# Minibinder swaps against a Bacillota chemotaxis phosphatase

The target was the Bacillota signal terminating phosphatase of CheR-mediated methylation of methyl-accepting chemotaxis proteins.

Target sequence: MELDVLKEVINIGGGHAATSLSQLIEKPVQMTVPVIEMMEYADVYEKIMPEETVIKAIIIKMMGDAEGVFLFTVDQQVSETIVAMMLPENTPYSEAMANSALQELVNILVNSFLNAVMKLMDANLITSVPIIIEDMFGAIMSSVYLEQSQYDDSIMIIKNEFYYLGDRLESSLYFVPKPGIIEKMLKALTV

Starting binder: HKKISPLEYILNFLKRLPPKKQTAWAIKINASNISEDDFKDPEILGFYRGIKARSKQIIEEQQ

Predicted structure:
């Protein structure tokens, strides 16, 4: 019951992300309401992708009254389409431009999530500068977990679907909270 | 499949890596504040203790 309400509050943030993205890029992009799942750590590798999969990820730390890490992942083809979506038409490819486009998308998605959480908890939150890393999915996740001393099973997965030029694109935004943060969010709903 | 803790999953993953990569992770694991109370699988606990002992050796050899 409380978990479903938390998901709905975060879904409202997802709607704001879609509006912000459409306004920013001024292109025919449609983003659906995100699907939010709570998933156990081991299940991520079974249901999403194996730990040995090499991915490009964007990492943002959430700090302030609540702490955690956002991890944004896409596969290579989806990454290229997102870059094309975010940049002016006929922009020559460069890795710097691609990385900048992905960081901007991630900032929009994370800020929408943060705004929903700040309202829910009446909290002050800030983010780090995004870091881009390319490694095995399991290596990136292991590093996040070890750095945060996070050993609870719970990961929040925010799945975003985009429709651009008739293509369906899927991305995943993982939120890995520090211990106790999910419980604080749920408690805020019941007080 | 079966539910194991994230820490046990991480150590199982590291165990499958080539030895050169395991050495890099040993230092990171040694810097982590991990409680052994989190381990349920004796094989994984033994691997963790071996990694931690090896990382301490590496650090001492660098002095």

Every structure and effect described here came from a model's prediction of the interface, not from measurement.

## Trial 1: K3N+Y9N+I34Q

With K3N+Y9N+I34Q, the target was predicted to be held more weakly than by the starting design, the first incumbent. Binder Lys3 had formed a salt bridge with target Glu40, while Tyr9 lay against target Tyr41, Ala42 and Tyr45 and hydrogen-bonded to Glu51. The variant could not be placed reliably, but losing both a charge and a ring plausibly hurt.

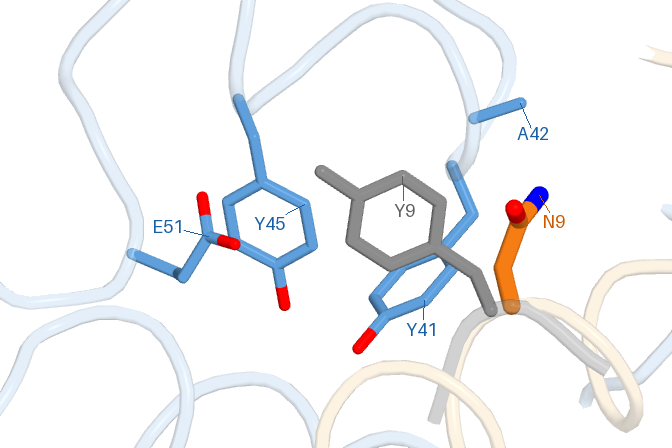
Y9N beside target Tyr41, Ala42, Tyr45 and Glu51, with the old side chain gray, the new one orange and target residues blue. The close-ups each come from a single predicted structure, whose polar contacts are dashed; the text counts only contacts that most of the models share.

## Trial 2: K3D+F13L+W25I

The K3D+F13L+W25I variant's modelled binding fell far below the incumbent's. Binder Phe13 had covered target Glu51, Met136, Gly138 and Ala139, and Trp25 the target helix from Ala139 to Leu146. No dependable pose emerged. Smaller side chains probably covered less surface, and binder Asp3 may have repelled target Glu40.

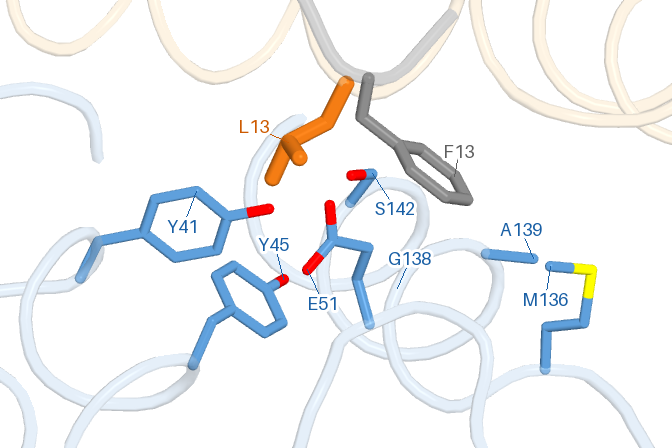
F13L near target Glu51, Met136, Gly138 and Ala139.

## Trial 3: I10M+R16E+I34V

The I10M+R16E+I34V variant's affinity was estimated to be lower than the incumbent's. Binder Ile10 had nestled among target Tyr41, Ser142 and Tyr145, and Arg16 had paired with target Glu51 and Glu52. Reversing a charge beside that acidic loop was a likely cost, though the new geometry was uncertain and no swap was isolated.

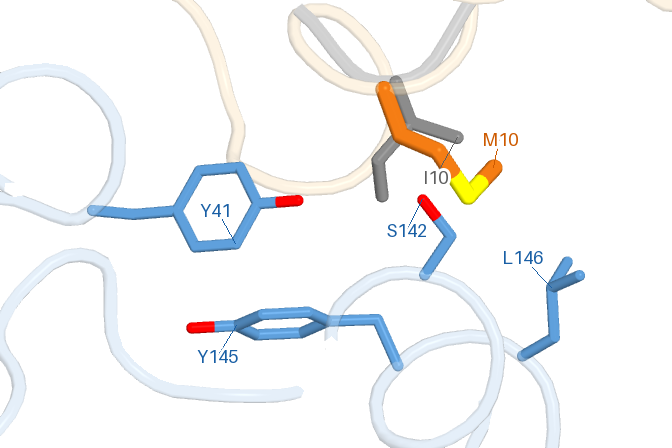
I10M among target Tyr41, Ser142, Tyr145 and Leu146.

## Trial 4: K3R+I29P+I34L

Adopting K3R+I29P+I34L was expected to loosen the hold on the target. Arginine preserved the charge that had faced target Glu40, and binder Ile29 and Ile34 had only grazed the target. With no trustworthy pose to inspect, one possibility was that proline, lacking a backbone amide hydrogen, disrupted the binder's second helix.

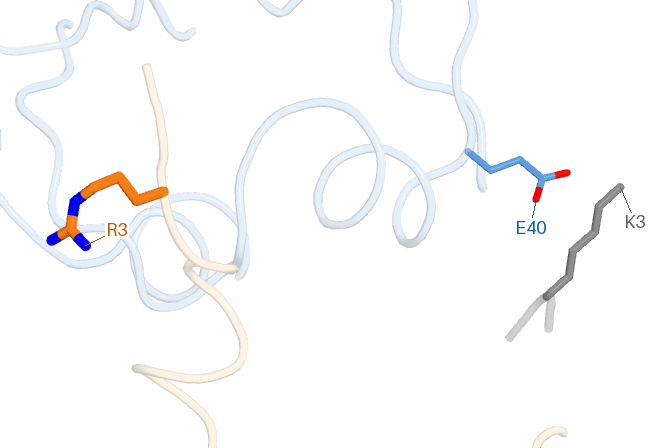
K3R near target Glu40, with the variant laid onto the incumbent's pose.

## Trial 5: P6V+L17H+A26Y

In predicted binding, P6V+L17H+A26Y outperformed the incumbent, and all three swaps were carried forward. Binder Val6 kept proline's contacts with target Tyr41, Tyr151 and Asp153, but not Tyr145. His17 rested on target Met136 as leucine had, and binder position 26 still lacked a steady partner.

The pose shifted: binder Ile29 settled onto target Leu146, Trp25 left target Ala139, and Lys28 lost its hydrogen bond to target Ser143. These exchanges did not clearly explain the gain.

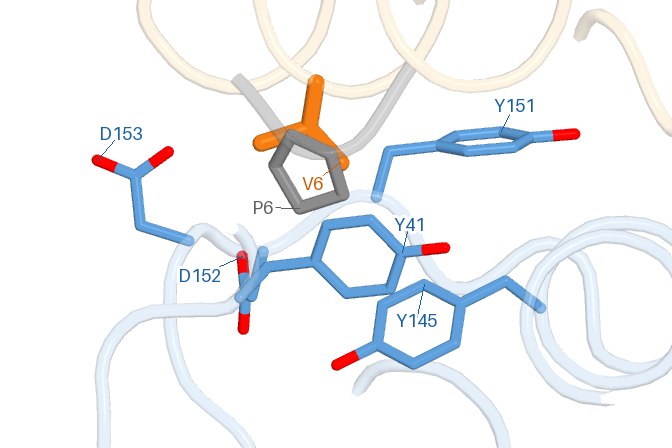
P6V beside target Tyr41, Tyr145, Tyr151 and Asp153.

## Trial 6: V6P+Y9R+L14F

The computed affinity of V6P+Y9R+L14F was lower than the new incumbent's. These first-helix swaps restored Pro6, removed the tyrosine that hydrogen-bonded to target Glu51, and enlarged the residue resting on target Ser142. Phenylalanine may have crowded that spot, but the variant's placement was too uncertain to tell.

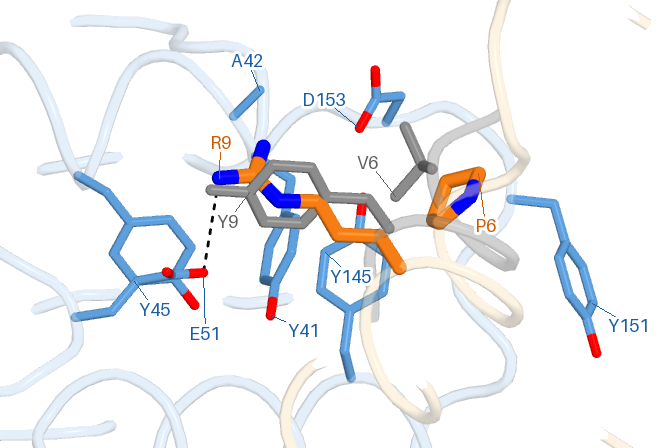
Y9R and V6P near target Tyr41, Tyr45, Glu51 and Tyr151.

## Trial 7: Y9R+K21L+N30I

With Y9R+K21L+N30I, the binder was predicted to grip more weakly than the incumbent. Binder Tyr9 again lost its ring, Lys21 had lacked a steady partner, and Asn30 had made a backbone hydrogen bond with target Ser149. No reliable pose showed which swap was costly.

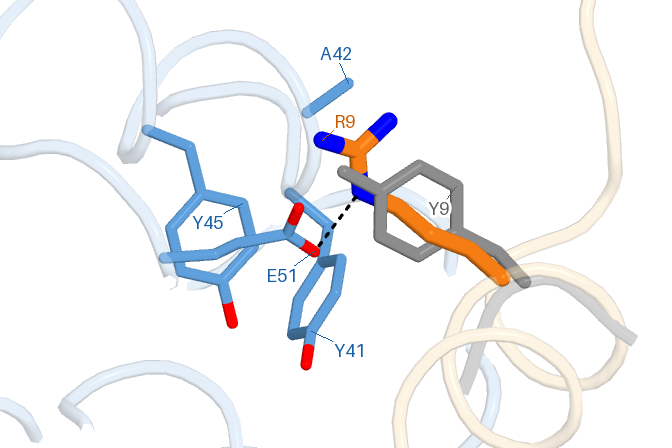
Y9R beside target Tyr41, Ala42, Tyr45 and Glu51.

## Trial 8: V6E+L14N+P19A

Modelled binding for V6E+L14N+P19A greatly underperformed the incumbent. Binder Val6 had touched target Asp153 and nearby tyrosines, Leu14 had leaned on target Ser142, and Pro19 had made only glancing contact. The pose was unresolved, but an acid beside that aspartate and a polar replacement for leucine could both have been unfavorable.

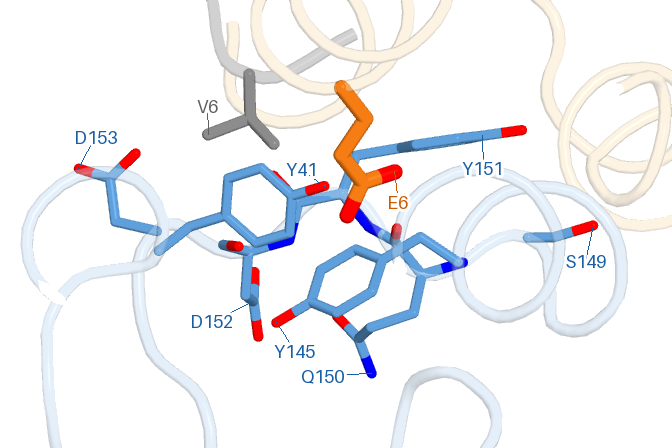
V6E laid onto the incumbent's pose, near target Tyr41, Tyr145, Tyr151 and Asp153.

## Trial 9: F13S+I27S

The F13S+I27S variant's affinity was estimated to be far below the incumbent's. Binder Ile27 had merely brushed target Ser143 and Leu146, whereas Phe13 had covered the target patch around Gly138 and Ala139. Such small residues leave room for a ring that serine probably could not fill, although no firm pose supported this and I27S may also have contributed.

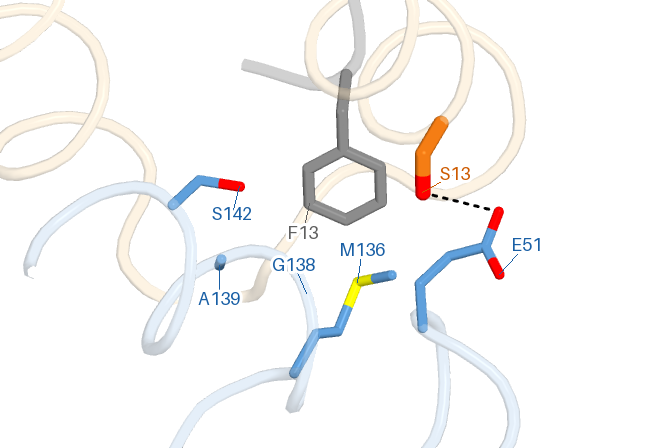
F13S facing target Glu51, Met136, Gly138 and Ala139.

## Trial 10: F13Y+H17R+T23K

Adopting F13Y+H17R+T23K was expected to weaken the incumbent's hold. Binder Phe13 and His17 had shared target Met136, while Thr23 hydrogen-bonded to target Asp135 and touched Ile140. The variant found no convincing pose. The added ring hydroxyl may have fitted poorly, or the long basic side chains may have disturbed close contacts.

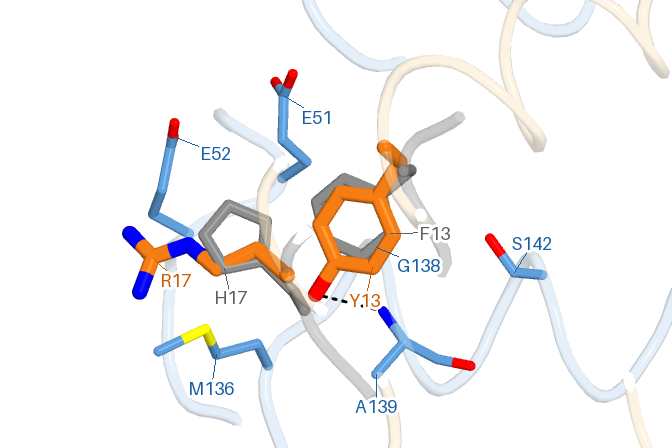
F13Y and H17R near target Glu51, Glu52, Met136 and Gly138.

## Trial 11: Y9R+I27L+N30I

The Y9R+I27L+N30I variant far outperformed the incumbent in predicted binding and replaced it. Binder Arg9 retained tyrosine's packing against target Tyr41, Ala42 and Tyr45 and turned the Glu51 hydrogen bond into a salt bridge. Leu27 settled on target Ser142 and Ser143, where isoleucine had hardly engaged the helix. Ile30 lay against target Ser143, Leu146 and Glu147, replacing the backbone bond to Ser149.

Elsewhere, binder Pro19 reached target Ala139 and Tyr26 hydrogen-bonded to target Glu147, while binder Ile29 and Ile34 lost packing. Trial 7 had also contained Y9R+N30I, so the difference lay in gaining Leu27, keeping Lys21, or both. A closer fit between binder and target helices was a plausible reason.

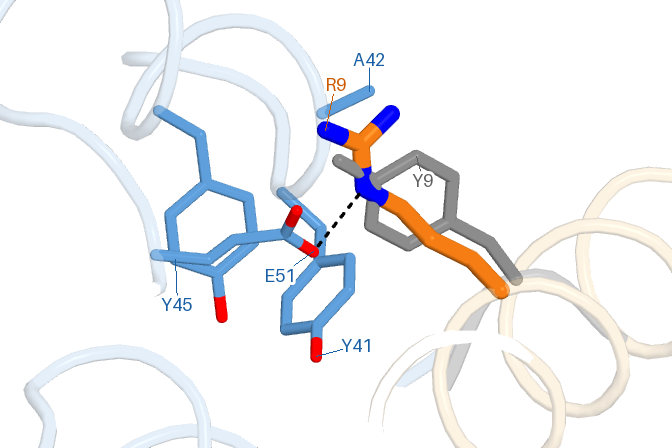
Y9R with target Tyr41, Ala42, Tyr45 and Glu51.

## Trial 12: H1M+S55L

The H1M+S55L variant's affinity was estimated to be higher than the incumbent's, and both swaps were kept. Neither position, at the binder's N-terminus and in its third helix, contacted the target steadily before or after, so the effect was presumably indirect. Binder Ile34 gained packing against target Leu146 and Tyr151, and Phe39 against target Tyr151, while binder Lys3, Ile10 and Pro19 gave some up.

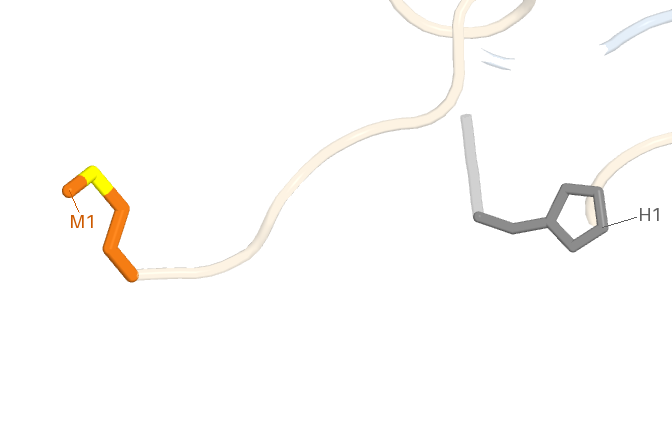
H1M, with the old binder laid onto the new pose and no target residue near enough to draw.

## Trial 13: R9T+I10R+L27F

With R9T+I10R+L27F, the target was predicted to be held far more weakly than by the incumbent. No credible pose emerged, but each swap altered an established contact. Binder Thr9 could not form a salt bridge with target Glu51, Arg10 probably forced charge between target Tyr41 and Tyr145, and Phe27 may have crowded target Ser142 and Ser143.

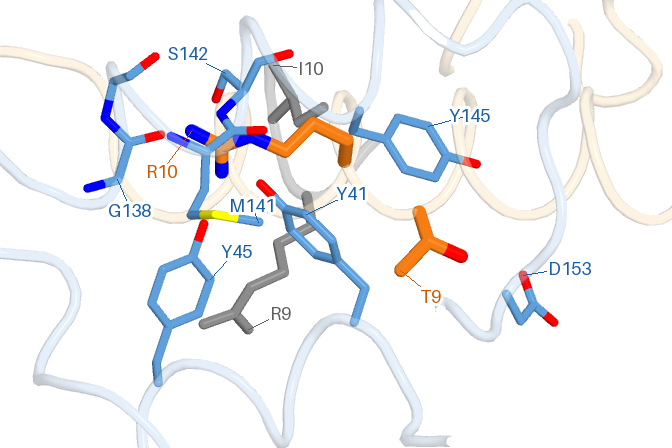
I10R and R9T laid onto the incumbent's pose, near target Tyr41, Tyr45, Ser142 and Tyr145.

## Trial 14: Y26A+I30N+D38E

Computed binding for Y26A+I30N+D38E fell far short of the incumbent's. Binder Tyr26 had spanned target Ile131, Ile133 and Ser143; alanine reached only Ile131. Asn30 just skimmed target Leu146 and Glu147, where isoleucine had packed, and binder position 38 still had no steady contact. The pose shifted, and new first-helix contacts apparently could not offset the lost hydrophobic coverage.

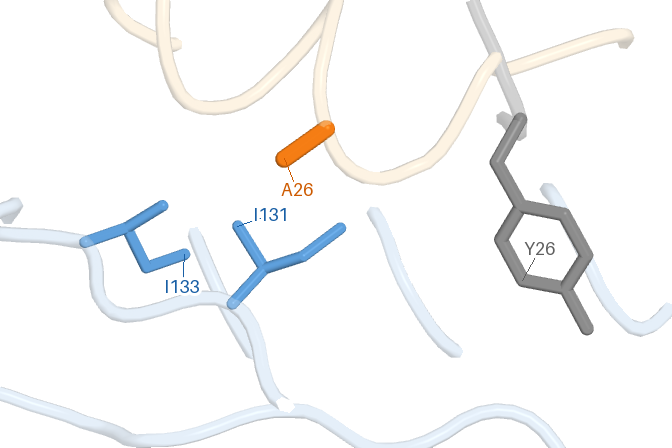
Y26A beside target Ile131 and Ile133, with the old binder laid onto the new pose.

## Trial 15: R9K+D38H

The R9K+D38H variant's affinity was estimated to be close to that of the incumbent, which stayed. Binder Lys9 still touched target Tyr41 but left Ala42 and Tyr45, and formed its salt bridge with Asp153 instead of Glu51. Binder His38 reached target Tyr151, which aspartate had not. Gains and losses may have cancelled.

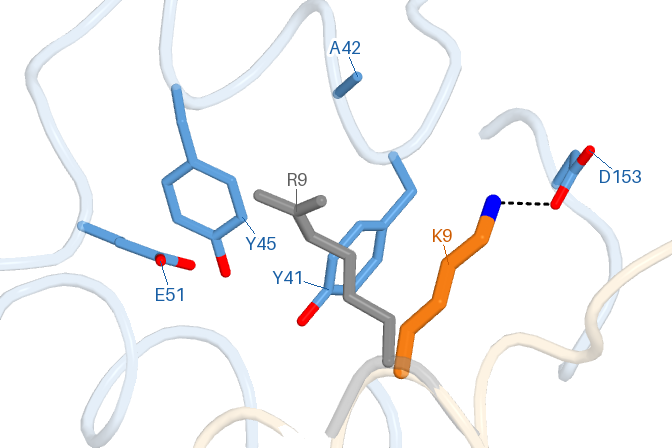
R9K among target Tyr41, Tyr45, Glu51 and Asp153.

## Trial 16: F13L+T23I+I34M

Adopting F13L+T23I+I34M was expected to weaken the incumbent's hold greatly. Binder Leu13 kept target Glu51 and Gly138 but lost Met136 and Ala139. Ile23 traded threonine's hydrogen bond to target Asp135 for broader packing, and Met34 kept target Leu146 but lost Tyr151. Binder Lys20 also lost its hydrogen bond to the backbone of target Glu134. The extra packing seemingly could not compensate.

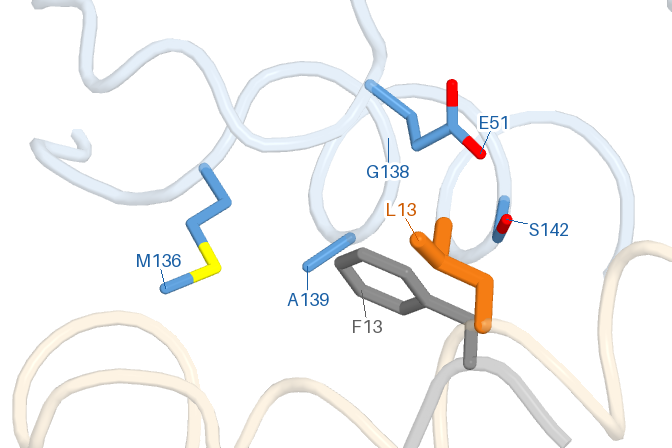
F13L facing target Glu51, Met136, Gly138 and Ala139.

## The final design and what the target wants

The best design came from trial 12 and carried H1M+P6V+Y9R+L17H+A26Y+I27L+N30I+S55L. It was predicted to bind far better than the start, with a confidently modelled interface.

Final binder: MKKISVLERILNFLKRHPPKKQTAWYLKIIASNISEDDFKDPEILGFYRGIKARLKQIIEEQQ

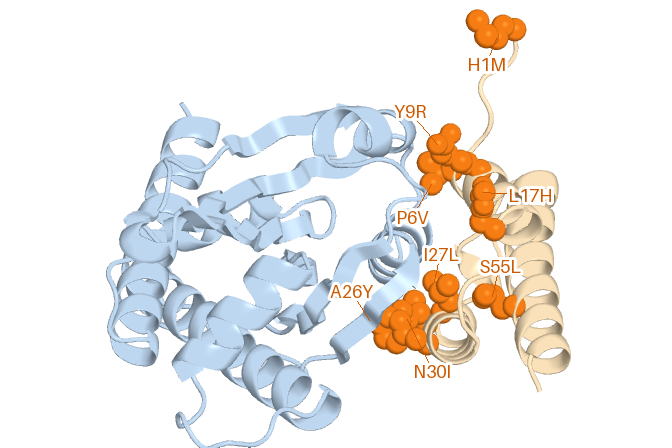
The final complex, with the target pale blue, the binder pale orange and side chains differing from the start as orange spheres.

On the binder's first helix, the predictions favored phenylalanine at 13 over target Met136, Gly138 and Ala139, and compact hydrophobic residues at 6 and 10 against target Tyr41 and Tyr145. Position 9 suited a long side chain able to pack and reach an acid, although arginine alone guaranteed no gain.

On the second helix, they favored Tyr26 over target Ile131 and Ile133, with Leu27 and Ile30 along the target helix from Ser142 to Glu147. Binder loop residues Ile34 and Phe39 covered target Tyr151. Polar contacts completed the site, joining binder Lys3, His17, Lys20 and Thr23 to target Glu40, Glu52, Glu134 and Asp135, respectively.

The predictions disfavored variants that replaced binder Phe13, shrank Tyr26, put acids at 3, 6 or 16, made the hydrophobic residues at 10, 14, 27 or 30 polar, or placed proline within the second helix. Because swaps always came in groups, each single-position preference remained an inference.